# A Nanobody Against a Suillus Mon2/Sec7/BIG1-like Protein

The target is a Mon2/Sec7/BIG1-like dimerisation and cyclophilin-binding domain-containing protein from the fungus Suillus, possibly just one domain of it. The binder is a nanobody, with each chain numbered sequentially rather than by an antibody scheme.

Target sequence: MGCATKNAKVVAISLGSLQRLIALKAVSQSVVPLIVSTMNDAMSQGVDIQLRILQTLVSLITNFPSIHEELLGEALLLCFKLQDSRIAVVSSTAAATLRQLVMFIFEKKWSMRIVERATTLWSCLRRRFRTVAPKR

Starting nanobody: QVQLVESGGGLVQPGGSLRLSCAASGSISFIFRMGWYRQAPGEQRESVASMYRGGIPDYADSVKGRFTISRDNAKNTVALQMNSLKPEDTAVYYCHAKDVGGGRLVHYWGQGTQVTVSS

Co-folded model of the target and the binder:
């Protein structure tokens, strides 16, 4: 996959193409960890990319319901990080996305320990951010 | 199989610095995340610092501002620059990697390197 860290327009186009390939079932489950890693790398590239990451997460998880629980937990962490954004459209979209993913987890009977682990990890990270950059 | 080899541990005075290094070798697929854990005598192993291939590093609160993690994806290495060391940083430091195997994340650990901060 050519979703390496490049300028924001190239990254946005790459994520859009990836969403389409996922919907067409042209993407193997074996590359899902690379896709999640690429989305992590792209988190710093602005609002448009962050919103595209949320769209890609929904597509990814709904099209690959058999991915390993630990990898699903890494995907949920992306949502938690974006939910804490100071930018309202990002935080509200991330909250809606997280609700969708959690409901999907229940439907697929995955262990809720994944959600608990991701929540715990994010709570530790939020404490770090709150310490360095007080809310307001 | 992946093998992790640490180096750079040792004895330093409080306020001193050490640089830990870890290299991954073997049947590497795609190292999703690399980092460092530590374990002091009688304590549970705890996360110190970690990072994805190019993402924002994650640090434990107790080391933030003093430790810096860096990663070279081409060489599959991770390093931990430890500054302003304190006696409470004394522990065995373990390199940790999450590699991809069979659609899962597989965990690998190094044998550990001792860091002792003592006057």

The target's site is mostly helical, spanning Gln29 to Asp41, Glu70 to Lys81 and Leu121 to Leu125, with loop residues such as Ser44 and His68 alongside. All structures and binding outcomes here are computed, not measured. Each variant is compared with the template, the best design up to that point, and every mutation is in the nanobody.

## F32K

Phe32 in CDR1 lies against the target's Pro33, Val36, Ser37 and Glu74. With lysine there, the variant underperforms badly in silico and cannot be placed reliably. Although lysine could pair with Glu74, it probably suits the nonpolar proline and valine poorly.

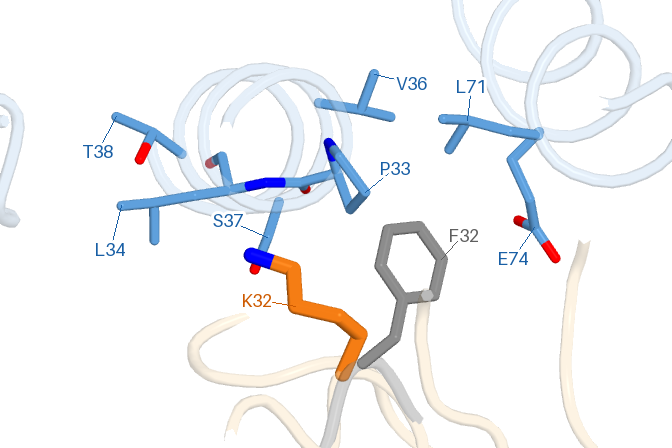
F32K overlaid on the template pose near target Pro33, Val36, Ser37 and Glu74, with the old side chain gray, the new one orange and target residues blue. Here and below, any dashes link polar atoms that lie close in one sampled model; the text goes by what most predictions agree on, which may be fewer bonds.

## F32M

Methionine replaces the same ring beside target Pro33 and Val36. It underperforms in silico, though less severely than lysine, and its pose is uncertain. Hydrophobicity alone appears insufficient without the flat ring.

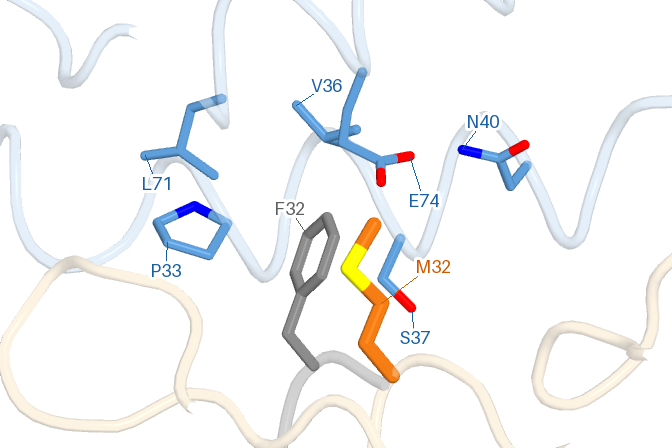
F32M with target Pro33, Val36, Ser37 and Glu74.

## K98R

Lys98 in CDR3 forms salt bridges with the target's Glu70 and Glu74. Arginine underperforms by a wide margin in silico, yielding no dependable model. The charge is preserved, so the larger guanidinium group may fit this acidic pair poorly.

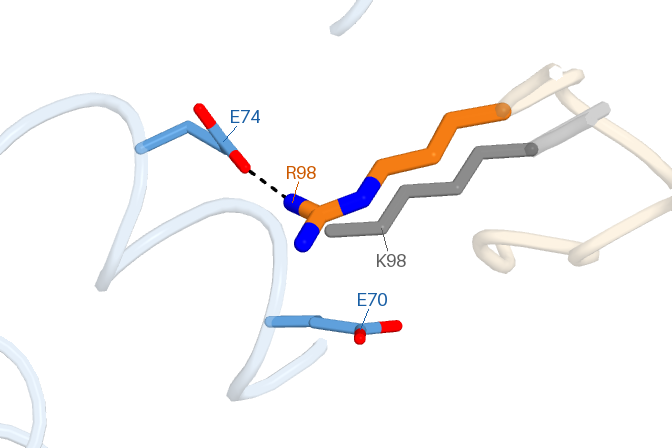
K98R with target Glu70 and Glu74.

## R33Y

Arg33 in CDR1 makes a salt bridge to target Glu74. In silico, the tyrosine variant underperforms heavily. Its placement is unresolved, but a neutral ring cannot supply the ion pair, a likely cause.

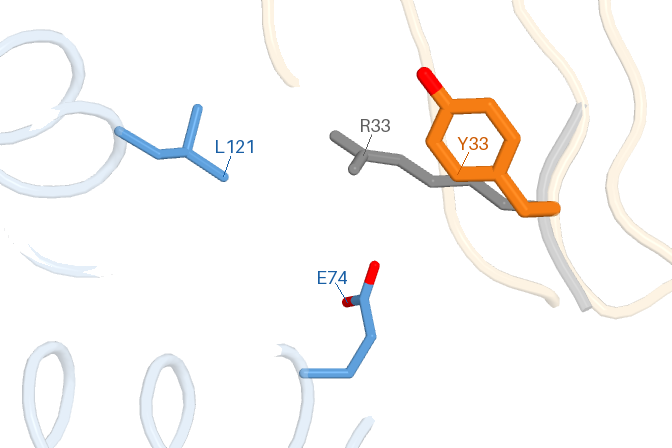
R33Y overlaid on the template pose, with target Glu74 and Leu121.

## H107Y

His107 in CDR3 touches target Glu70 and hydrogen-bonds to it. Tyrosine greatly underperforms in silico, with no trustworthy pose. The longer ring may misplace its hydrogen-bond donor, and it offers the carboxylate no positive charge.

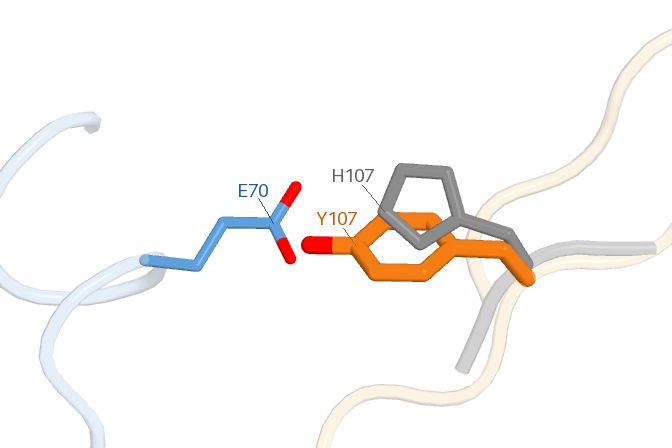
H107Y overlaid on the template pose, with target Glu70.

## F32Y

This mutation adds a hydroxyl to Phe32, the ring contacting target Pro33, Val36, Ser37 and Glu74. The variant underperforms sharply in silico and its binding mode is unclear. The patch may lack room or a partner for the hydroxyl.

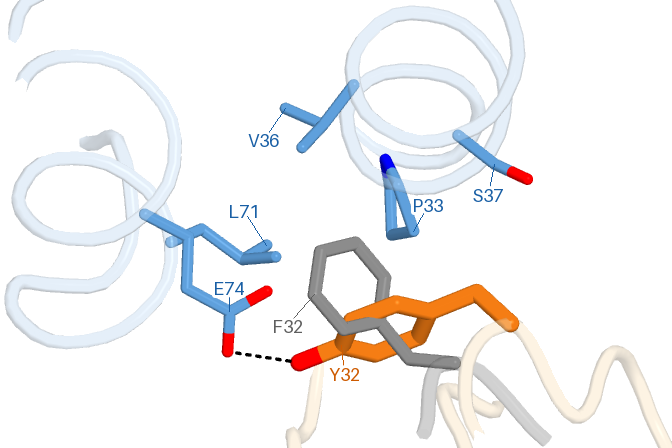
F32Y with target Pro33, Val36, Ser37, Leu71 and Glu74.

## L105I

Leu105 in CDR3 rests against target Glu70. Its isomer isoleucine underperforms markedly in silico, without a convincing pose. Branching nearer the backbone may disturb the fit or the loop's shape.

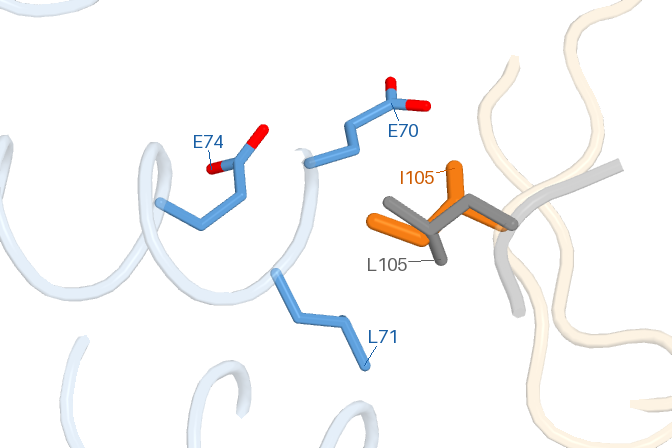
L105I with target Glu70, Leu71 and Glu74.

## G103Q

Gly103 in CDR3 only grazes target His68. Glutamine here underperforms in silico and leaves the complex poorly defined. So slight a contact explains little, though a long side chain might crowd the loop.

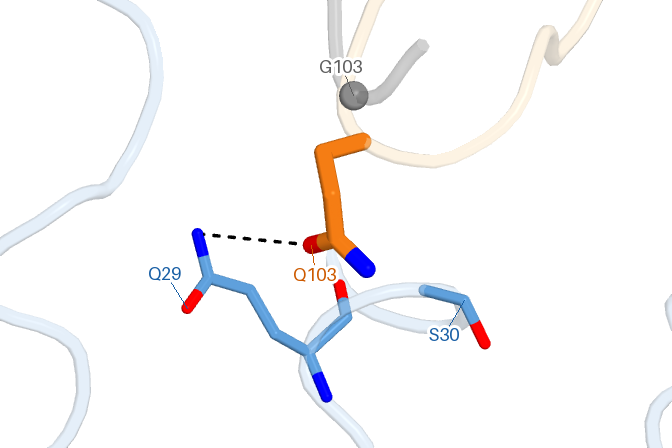
G103Q with target Gln29 and Ser30.

## F32I

Isoleucine takes the place of Phe32 against target Pro33, Val36, Ser37 and Glu74. The result strongly underperforms in silico, and no reliable pose emerges. Together with lysine, methionine and tyrosine, it suggests that this patch selects for phenylalanine's particular shape.

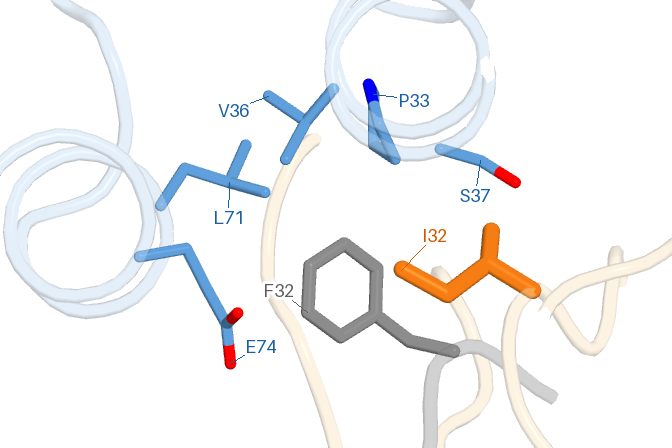
F32I with target Pro33, Val36, Ser37, Leu71 and Glu74.

## R104S

Arg104 in CDR3 leans on target His68. Shortened to serine, it underperforms in silico, and the docking is doubtful. Serine is probably too small to maintain that contact.

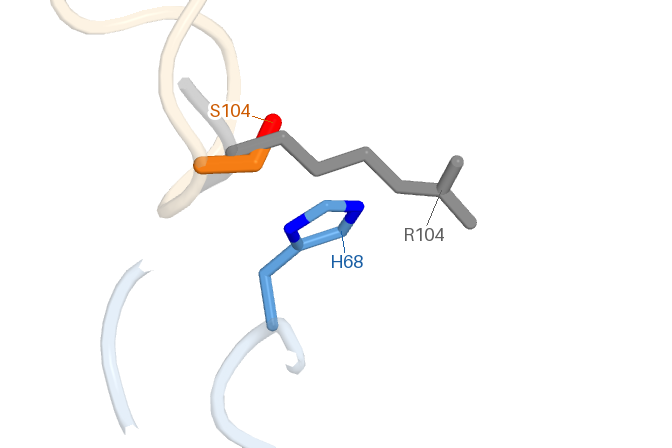
R104S with target His68.

## H107E

Glutamate replaces His107, the hydrogen-bond partner of target Glu70. In silico this variant falls far below the template and lacks a credible pose. Repulsion between the two carboxylates is a plausible reason.

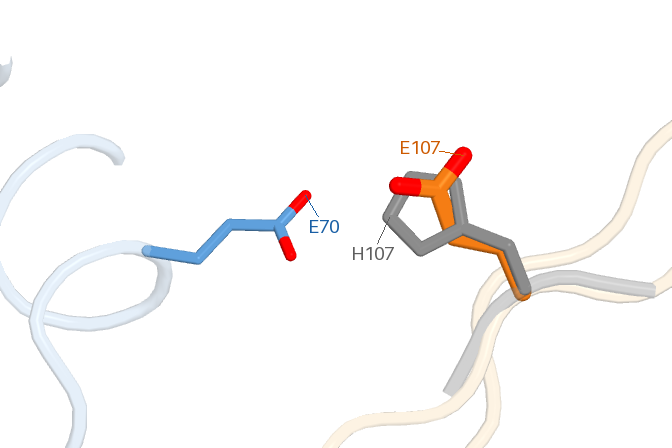
H107E overlaid on the template pose, with target Glu70.

## H107K

Lysine replaces the same histidine facing target Glu70. It outperforms the template by a wide margin in silico and is carried forward.

Lys107 keeps the contact with Glu70 and now forms a salt bridge to it. Elsewhere, binder Leu105 reaches target Leu71, and binder Tyr52 trades its hydrogen bond to Glu74 for bonds to Asn40 and Lys81. A full positive charge, which tyrosine and glutamate lack, is the likely advantage, though the surrounding adjustments may contribute.

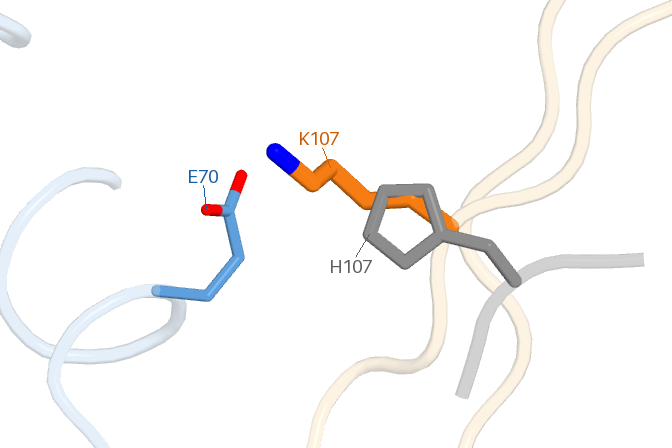
H107K with target Glu70.

## K98G

In the H107K template, Lys98 lies against target Glu70 and pairs with both Glu70 and Glu74. Glycine underperforms drastically in silico, giving no secure pose. It cannot make either salt bridge, and since arginine also fares poorly, both lysine's charge and its shape seem to matter.

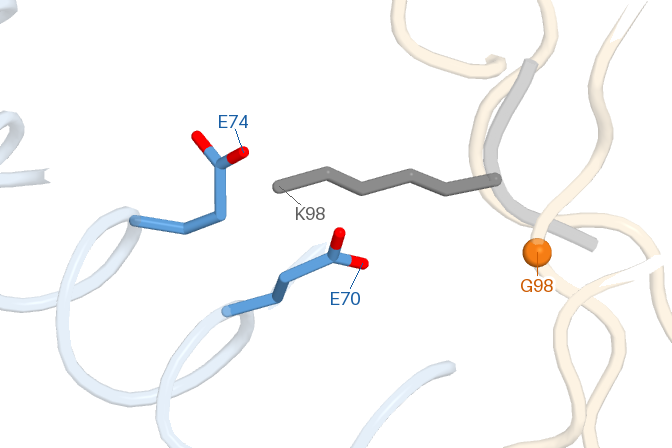
K98G with target Glu70 and Glu74.

## G54R

Gly54 in CDR2 hydrogen-bonds through its backbone to target Asp41. The arginine variant outperforms in silico and becomes the template, retaining H107K.

Arg54 preserves the backbone bond and adds close contact with Asp41, although no salt bridge is modelled. Binder Ile56 now meets target Ser44, while binder Tyr52 gives up its hydrogen bonds to Asn40 and Lys81 to bond with and rest against Glu74. The gain may come from broader CDR2 contact, perhaps helped by positive charge near an aspartate.

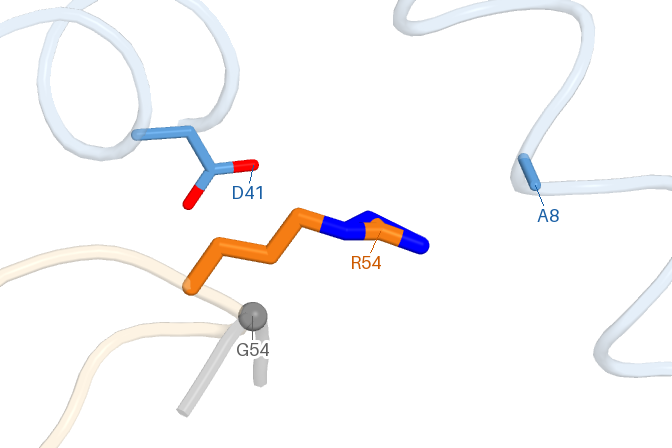
G54R with target Ala8 and Asp41.

## R33Q

Glutamine replaces Arg33, the salt-bridge partner of target Glu74. The variant underperforms severely in silico, and its orientation is unsettled. Like tyrosine, glutamine can donate a hydrogen bond but is uncharged, which points to the ion pair as important.

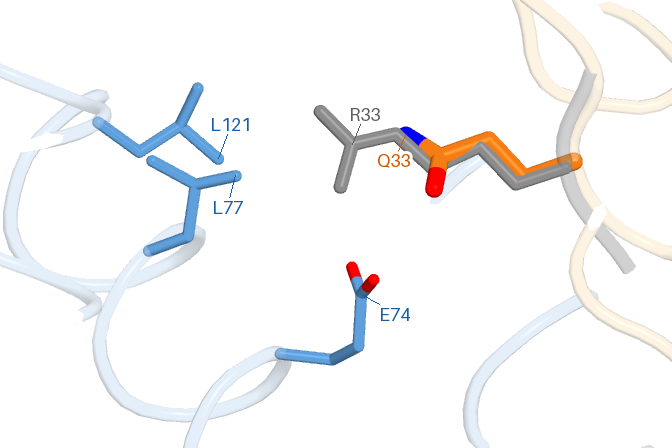
R33Q overlaid on the template pose, with target Glu74, Leu77 and Leu121.

## G103A

Gly103 now brushes target Gln29, Ser30, Pro33, His68 and Leu71. Alanine performs about level with the template in silico and is not adopted. It gains contact with Gln29, while binder Phe32 loses Pro33 and binder Lys98 loses its packing against Glu70. These shifts may cancel. A methyl group seems tolerated where glutamine, on an earlier template, is not.

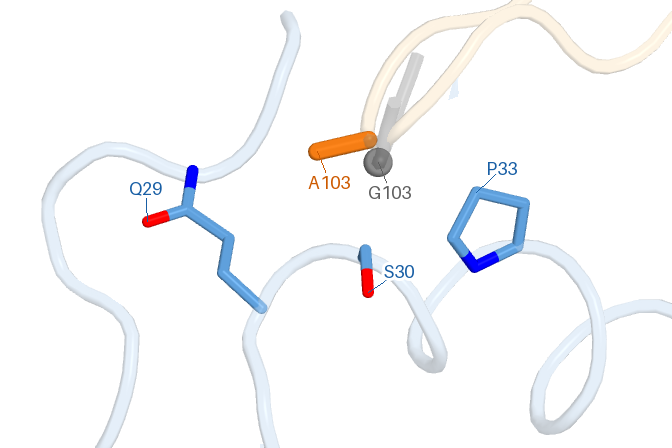
G103A with target Gln29, Ser30 and Pro33.

## R104I

Isoleucine replaces Arg104, which still lies against target His68. In silico it underperforms substantially, with no well-supported pose. Given the serine result, arginine's reach or charge may be needed, though the His68 contact does not explain why isoleucine costs so much.

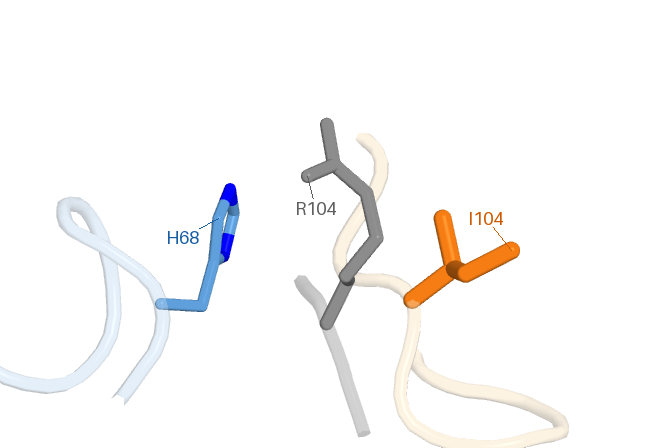
R104I overlaid on the template pose, with target His68.

## The resulting design

The best design carries H107K and G54R. It far outperforms the starting nanobody in silico, and its interface is predicted with confidence.

Final nanobody: QVQLVESGGGLVQPGGSLRLSCAASGSISFIFRMGWYRQAPGEQRESVASMYRRGIPDYADSVKGRFTISRDNAKNTVALQMNSLKPEDTAVYYCHAKDVGGGRLVKYWGQGTQVTVSS

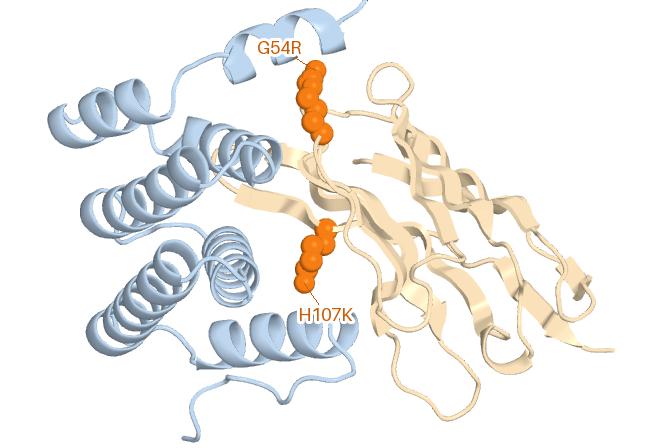
The final complex, with the target pale blue, the binder pale orange and the side chains changed by G54R and H107K as orange spheres.

## What this target wants from a binder

The predictions favor positive charge against the target's Glu70 and Glu74, supplied by binder Arg33, Lys98 and Lys107. Geometry appears to count too, since arginine cannot stand in for Lys98. Neutral replacements at 33 and 98, and tyrosine or glutamate at 107, are disfavored.

Against target Pro33, Val36 and Ser37, the predictions favor phenylalanine at binder position 32, over even its close relatives. In CDR3 they prefer Arg104 beside target His68, Leu105 rather than isoleucine beside Glu70 and Leu71, and a small residue at 103. In CDR2, arginine at 54 is favored over glycine beside target Asp41.

The final model also sets binder Phe30 against target Leu34 and Ser37, Tyr52 against Asn40 and Glu74, Ile56 against Ser44 and Val100 against Pro33. Binder Asp58 pairs with target Lys81, and framework Asp61 meets Arg126 and Arg127. None of these binder positions is varied, so their importance is untested.

Overall, the predictions favor matching the target's acidic residues with well-placed basic ones, and avoiding even conservative swaps at Phe32, Lys98 and Leu105.